Designing a minibinder against the arsenical resistance repressor ArsD

The most distinctive residue at this site is a leucine in a cysteine-rich loop of the target, ArsD, the arsenical resistance operon transcriptional repressor from Pseudomonadota. The rest of the site combines other loops with a helical surface of nonpolar and charged side chains. Every structure and outcome here reflects how a prediction model sees the interface, and none comes from an experiment.

Target sequence: MKKIEIFDPALCCSTGVCGATPDDELVRMAGIVESLKKKGYPVTRYNLGQEPAKFAENTLVKNLLEAEGSSALPIVIIDEVIAFSKSYPQEKDLLALL

Starting binder, 88 residues: GSPVARRIENLEVAFEQAKSRRDAEELARVARELAMVYLRYGPSPEMRRVARLALEAFRESLRFLPESEEDERFILKVQIESLEERLQ

Predicted starting complex, target first:
């Protein structure tokens, strides 16, 4: 199974329900992640506020953030390749790469 | 007060103590906690004040962090940029 790593922008819970108005994209992505996990894909999410060290430890992520700043987030990596950045993918586009 | 008000008060105390000690690591921790409170409770005048305090704590952490701490300095800069964008 291909490995999926998601580097979320600063400082939200992984469920996407942060604050008085939920972030619709975070909620949508949480649903996609749950679906992928049910299919057996290893999916890991890192949050810049809770796992900040992971953003420097991953060379692909660090290099992209150095080049583009925080606007590069979110970043989705599939098997050590940056698959998506700047926005969360649609489920169909993510599945096409699996 | 409310549980969230008490949490903010405790974080404000922790901020001042960490700043007086020049404790970059504790400042970064406090900043992250303040930012999470802002993001959880949404953009109100009080919560925007909390977010600005988080920014101050991040910036103080960066000021006290040695230049040799390249990865930690990089992370702080990304966190500052991200929170600034949210406050725009």
């Amino acid at each position: 199974m291909k490995k999926i790593e998601i580097f979320d922008p600063a400082l939200c819970c992984s469920t996407g329900v942060c604050g008085a108005t939920p972030d619709d994209e975070l909620v949508r992505m949480a649903g996609i992640v749950e679906s992928l996990k049910k299919k057996g894909y290893p999916v890991t999410r890192y949050n810049l506020g809770q796992e900040p060290a992971k953003f420097a430890e991953n060379t692909l992520v660090k290099n992209l953030l150095e080049a583009e700043g925080s606007s590069a987030l979110p970043i989705v990596i599939i098997d050590e390749v940056i698959a998506f950045s700047k926005s969360y993918p649609q489920e169909k586009d993510l599945l096409a790469l699996l | 007060g409310s549980p969230v008000a008490r949490r903010i008060e405790n974080l404000e105390v922790a901020f001042e103590q960490a700043k007086s000690r020049r404790d970059a690591e504790e400042l970064a921790r406090v900043a992250r906690e303040l930012a999470m409170v802002y993001l959880r409770y949404g953009p109100s005048p009080e919560m925007r004040r909390v977010a600005r305090l988080a920014l101050e704590a991040f910036r103080e952490s960066l000021r006290f962090l040695p230049e040799s701490e390249e990865d930690e300095r990089f992370i702080l800069k990304v966190q500052i940029e991200s929170l600034e964008e949210r406050l725009q």

The binder starts out touching the target with two helices. Its second helix faces target Leu11, Gly19, Gly49 and Gln50. Its fourth lays Phe74, Ile75 and Val78 across a nonpolar patch formed by target Leu48, Pro52, Phe55, Ala56 and Leu65, with polar contacts at either end. All mutations are in the binder, and each candidate is built on, and compared with, the best design so far.

The first candidate is E85R, replacing a glutamate that hydrogen bonds to target Ser70. Predicted binding is essentially unchanged, so the starting design stays. The arginine rests against target Ser71 instead, apparently an even trade.

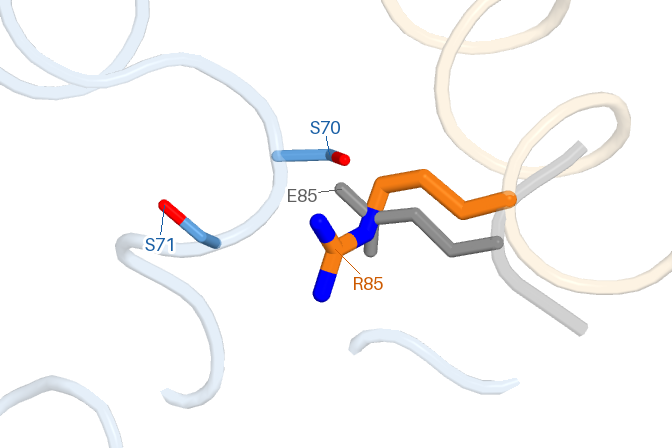
E85R beside target Ser70 and Ser71, with the old side chain in gray, the new one in orange and target residues in blue. Throughout, dashed lines are the polar contacts of just the one model drawn; the text counts only contacts that most of the models share.

Next come A35V and L39Q in the second helix, where the alanine grazes target Leu11 and the leucine lies against it. Predicted binding is again about the same, and neither is kept. The valine now meets Leu11, while the glutamine hydrogen bonds to target Asn47, Gln50 and the backbone of Ala10 and Cys12. Binder Asp71 and Phe74 lose touch with target Ala56, which may cancel those gains.

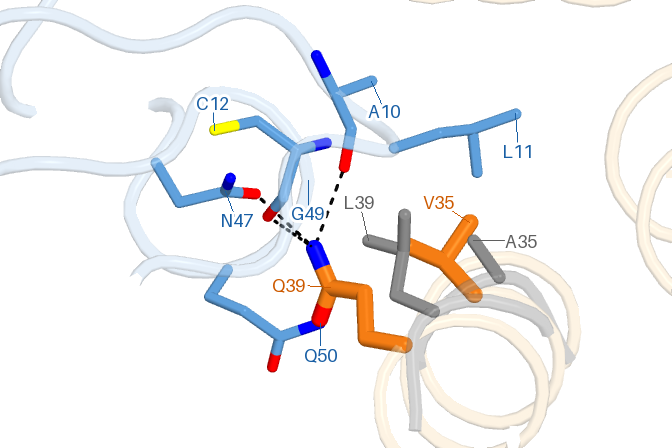
A35V and L39Q near target Ala10, Leu11, Cys12, Asn47 and Gln50, with the old binder laid onto the new pose.

M36P and E85Q replace the methionine lying against target Gln50 and the glutamate bonded to target Ser70. This candidate is predicted to bind far better and becomes the best design so far. The glutamine keeps the Ser70 hydrogen bond, the proline only brushes target Cys12, and binder Arg86 gains a hydrogen bond to the backbone of target Ala10. Proline may adjust how the second helix meets the loop, and shedding a charge may suit position 85, but their effects cannot be separated.

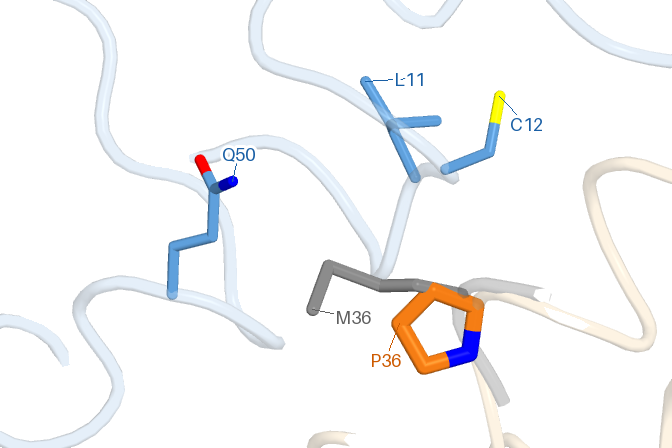
M36P with target Leu11, Cys12 and Gln50.

Y41V changes a second-helix tyrosine that has no consistent target contact. Predicted binding is reduced, and the tyrosine stays. The valine just reaches target Ala20, which does not explain the loss; perhaps the ring supports the binder's own fold.

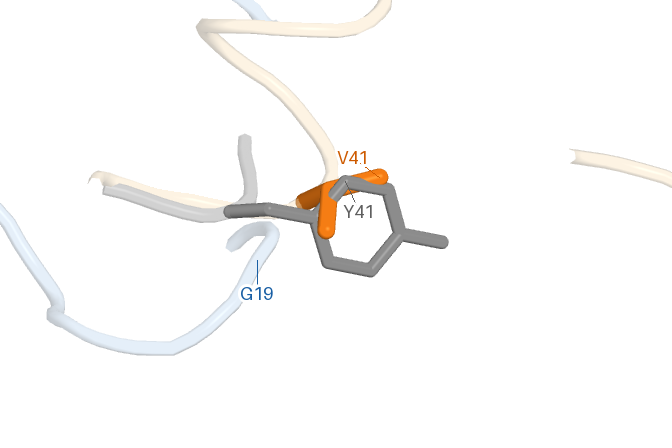
Y41V near target Gly19.

R32Y and I75M alter an arginine that skims target Gly49 and Pro52 and an isoleucine seated on target Pro52 and Ala56. The modelled interface deteriorates sharply, and both are dropped. The new side chains both contact Pro52, but the binder shifts, losing the backbone hydrogen bond between its Arg40 and target Ala20 and the contact between its Leu39 and target Ala10. A ring and a longer chain may be too much to fit around that proline.

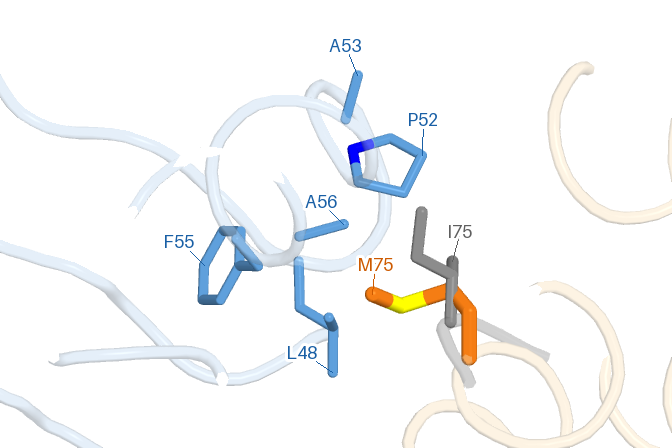
I75M among target Leu48, Pro52, Phe55 and Ala56.

D71Y and F74P both lie in the fourth helix. Binder Asp71 touches target Ala56 and forms a salt bridge with Lys62, while binder Phe74 spans target Ala56, Lys62, Leu65 and Glu66. The pair is predicted to bind much more weakly and is set aside. The tyrosine keeps Ala56 but cannot form the salt bridge, and the proline reaches only Lys62 and Glu66. Lost charge pairing, lost nonpolar contact and strain in the helix could all contribute.

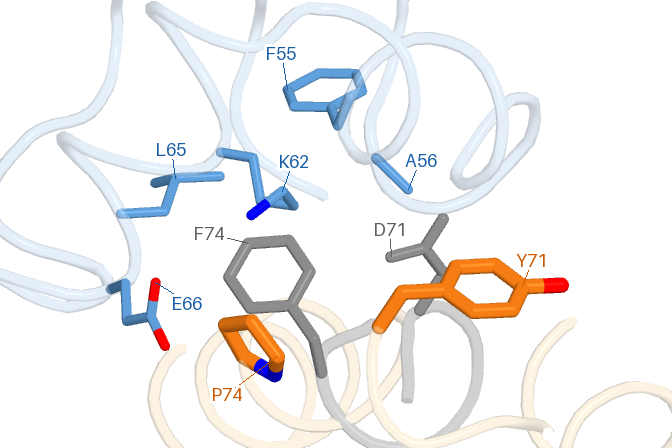
D71Y and F74P facing target Ala56, Lys62, Leu65 and Glu66.

V78N replaces the valine nestled against target Leu48 and Leu65. It is expected to hurt badly and is not kept. The model can no longer place the binder with confidence. Asparagine is close to valine in size, so the likely problem is putting a polar amide against two leucines whose side chains offer it no hydrogen bonds.

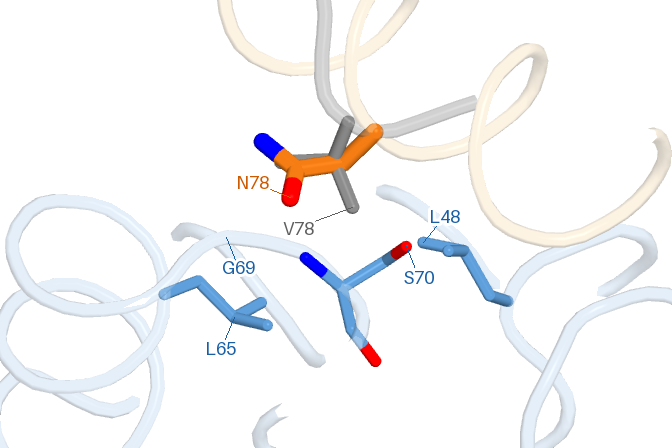
V78N with target Leu48, Leu65, Gly69 and Ser70.

Y41D and F74S change the tyrosine with no regular partner and the phenylalanine that stretches from target Ala56 to Glu66. Predicted binding is greatly reduced, so neither carries forward. The aspartate finds no lasting contact, and the serine hydrogen bonds to Glu66 but gives up the ring's other partners. A small polar group is probably a poor substitute for that ring, though losing Tyr41 may also matter.

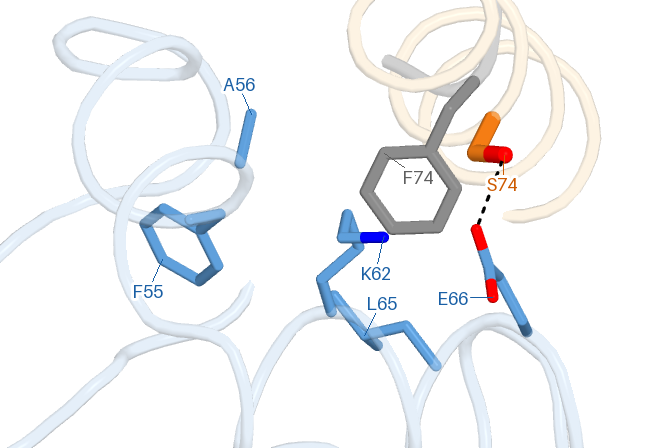
F74S opposite target Ala56, Lys62, Leu65 and Glu66.

I75L swaps the isoleucine on target Pro52 and Ala56 for its isomer. The candidate is predicted to bind far worse and is discarded. Leucine keeps both contacts and adds target Phe55, yet binder Leu39, Arg40 and Arg86 lose their links to target Ala10 and Ala20 as other side chains gather on Leu11. Moving the side chain's branch outward may change how the whole binder sits, so an extra local contact need not be a gain.

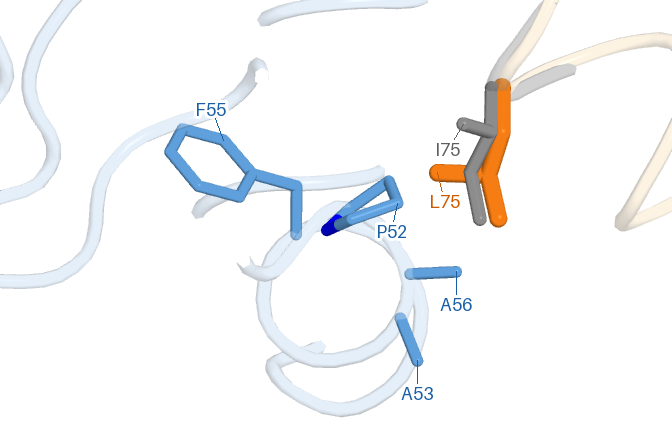
I75L beside target Pro52, Ala53, Phe55 and Ala56.

D71F and E81L replace the aspartate paired with target Lys62 and a glutamate that lies against target Gly69 and Ser70, hydrogen bonding to the serine's backbone. The modelled interface deteriorates severely, and both acids are retained. No reliable binding position emerges, plausibly because nonpolar side chains can make neither of the polar links flanking the patch.

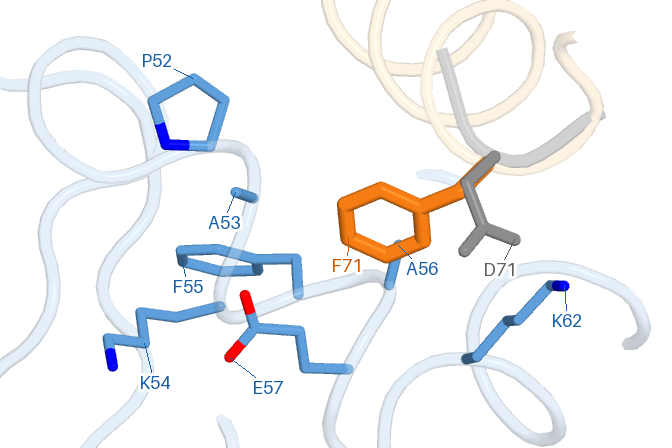
D71F laid onto the earlier design's pose, near target Phe55, Ala56, Glu57 and Lys62.

R40K is then combined with I75L. The arginine shares a backbone hydrogen bond with target Ala20, and the isoleucine sits on target Pro52 and Ala56. This candidate is predicted to bind much more weakly and is dropped. The lysine only skims target Cys18 and Gly19, the leucine keeps the isoleucine's partners, and binder Leu39 and Arg86 let go of target Ala10. Since I75L alone does similar damage, little can be concluded about the lysine.

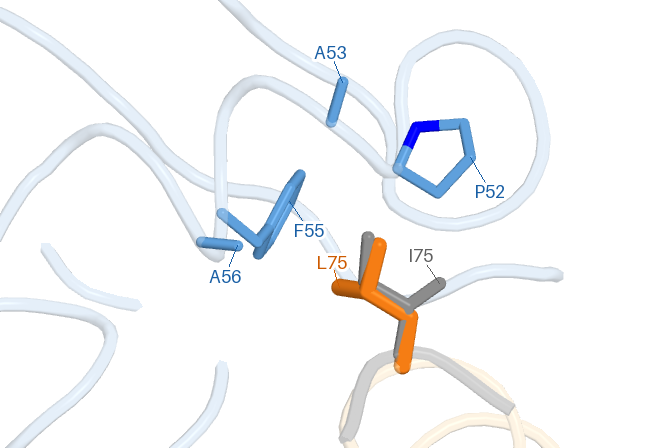
I75L with target Pro52, Ala53, Phe55 and Ala56.

D71Q and V78N put amides in place of the aspartate that pairs with target Lys62 and the valine on target Leu48 and Leu65. Predicted binding falls steeply, and neither is adopted. The glutamine touches target Ala56 without a salt bridge, and the asparagine holds Leu65 but not Leu48. This fits the earlier suggestion that position 78 needs a nonpolar side chain.

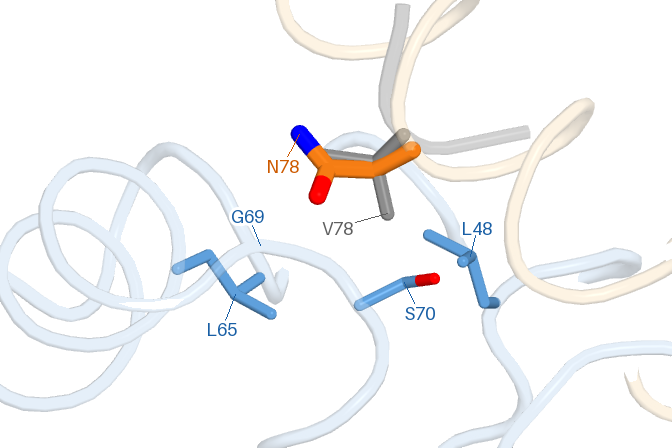
V78N among target Leu48, Leu65, Gly69 and Ser70.

R40L and R86E replace two arginines, the first bonded through its backbone to target Ala20 and the second hydrogen bonded to the backbone of target Ala10. The pair is expected to hurt and is left behind. The leucine settles against target Cys18, the glutamate makes no stable contact, and binder Leu39 also loses Ala10. A looser hold on the loop is the likely cause, as glutamate's side chain cannot donate a hydrogen bond the way arginine's does.

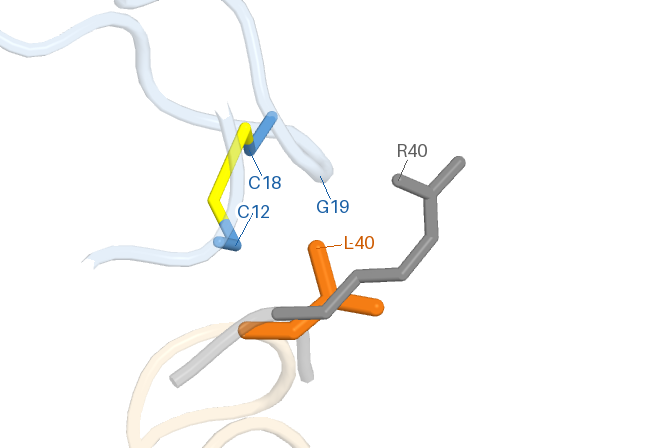
R40L near target Cys12, Cys18 and Gly19.

R32L and R40Y change the arginine lightly touching target Gly49 and Pro52 and the one bonded to target Ala20. The candidate is predicted to bind far worse, so both arginines stay. The leucine contacts Gly49 and the tyrosine target Cys18, but binder Leu39 and Arg86 again lose target Ala10. The new nonpolar contacts seem not to make up for the lost hydrogen bonds to the loop.

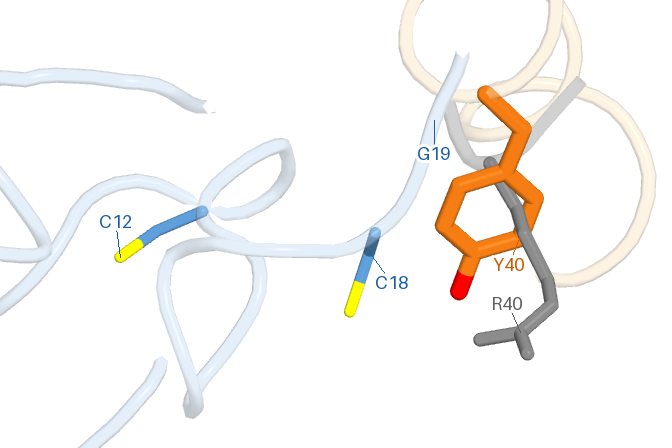
R40Y near target Cys12, Cys18 and Gly19.

F74Y and I75T introduce hydroxyl groups where the phenylalanine covers target Ala56, Lys62, Leu65 and Glu66 and the isoleucine meets Pro52 and Ala56. Predicted binding is greatly reduced, and the pair is rejected. The binder's placement becomes uncertain. Both changes roughly preserve shape, so the cost of burying one or both hydroxyls is a reasonable explanation.

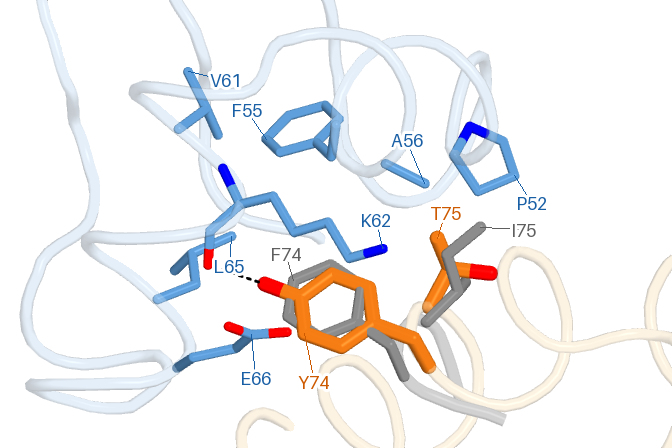
F74Y and I75T facing target Pro52, Phe55, Ala56, Lys62, Leu65 and Glu66.

A51G and I75V each remove a carbon, from a third-helix alanine with no regular target contact and from the isoleucine on target Pro52 and Ala56. This candidate is predicted to bind more tightly and becomes the best design so far. The glycine stays out of the interface and the valine rests on Pro52 alone. Binder Arg32 gains a backbone hydrogen bond to target Gln50, while binder Arg40 loses its bond to target Ala20. Valine keeps isoleucine's branching with less bulk, which may let the binder settle more comfortably, although the glycine could share the credit.

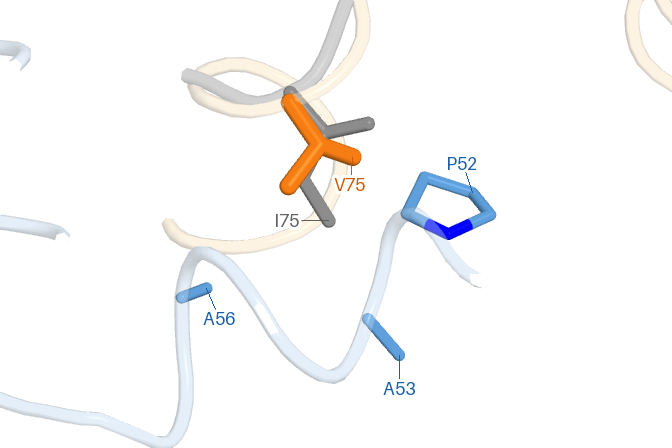
I75V beside target Pro52, Ala53 and Ala56.

A5E changes a first-helix alanine away from the interface. Predicted binding is about unchanged, and the alanine stays. The glutamate does not engage the target either, which presumably explains the lack of effect.

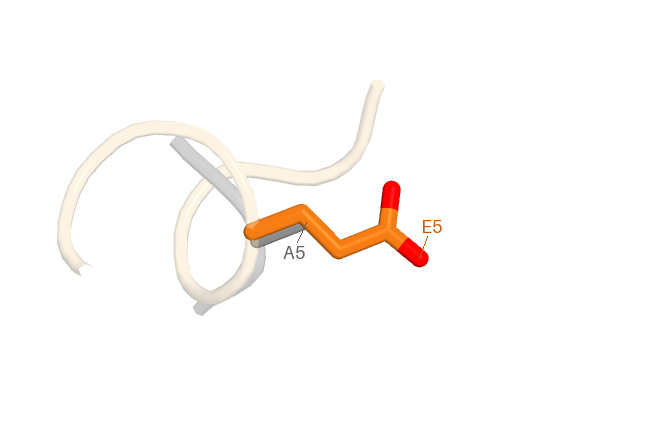
A5E, with no target residue close enough to be drawn.

F74A and E81H replace the ring lying across target Ala56, Lys62, Leu65 and Glu66 and the glutamate at target Gly69 and Ser70. Together they are expected to hurt a great deal and are not kept. The model finds no convincing way to dock the binder. Alanine cannot cover the ring's surface, and histidine may not reproduce the hydrogen bond to the Ser70 backbone.

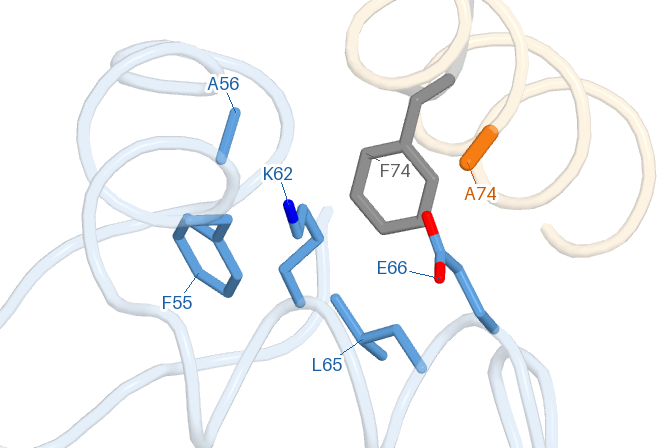
F74A opposite target Ala56, Lys62, Leu65 and Glu66.

A35E replaces a second-helix alanine that now has no persistent target contact. The modelled interface improves, and the mutation is kept. The glutamate only grazes target Ala10 and Gly49, so the contacts do not explain the gain.

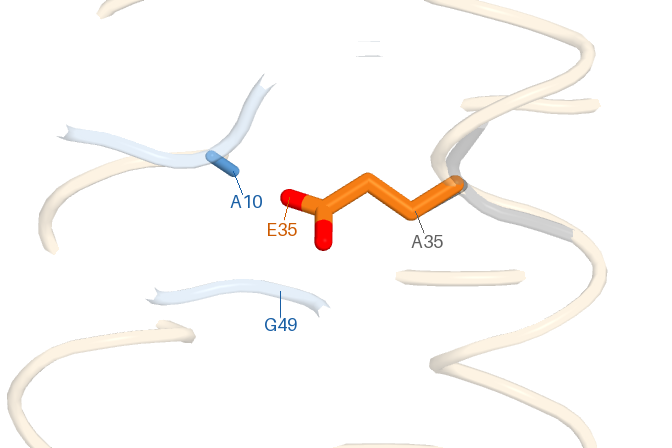
A35E with target Ala10 and Gly49.

That candidate is the best overall, carrying A35E, M36P, A51G, I75V and E85Q. It is predicted to bind far better than the starting design, and its interface is modelled with confidence.

Final sequence: GSPVARRIENLEVAFEQAKSRRDAEELARVARELEPVYLRYGPSPEMRRVGRLALEAFRESLRFLPESEEDERFVLKVQIESLEQRLQ

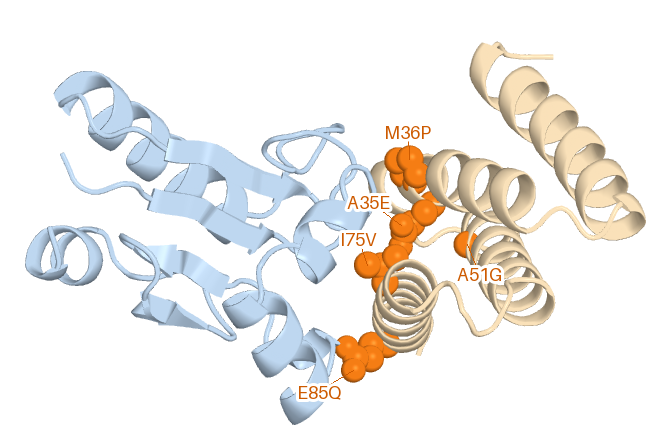
The whole final complex, with the target in pale blue, the binder in pale orange and the side chains that differ from the start as orange spheres.

For this target, the predictions favor a closely fitted nonpolar stripe on the binder's fourth helix: phenylalanine at 74 across target Ala56, Lys62, Leu65 and Glu66, a compact beta-branched residue such as valine at 75 on target Pro52, and valine at 78 against target Leu48 and Leu65. Polar links frame that stripe, with binder Asp71 pairing with target Lys62, binder Gln79 bonding to the backbone of target Leu48, and binder Glu81 and Gln85 bonding to target Ser70. Position 79 is never varied, and the evidence for 71, 74 and 81 comes only from paired mutations.

Along the target's loops, the predictions favor binder Leu39 against target Ala10, Leu11 and Cys12, with binder arginines at 32, 40 and 86 meeting target Gln50, Cys12 and the Ala10 backbone, respectively. Binder Glu35, Pro36 and Tyr41 also belong to the favored design, for reasons the contacts leave unclear. The changes to avoid, going by the predictions, are polar side chains in the nonpolar stripe, small residues at 74, leucine or methionine at 75, and swapping the flanking charged residues for hydrophobic ones.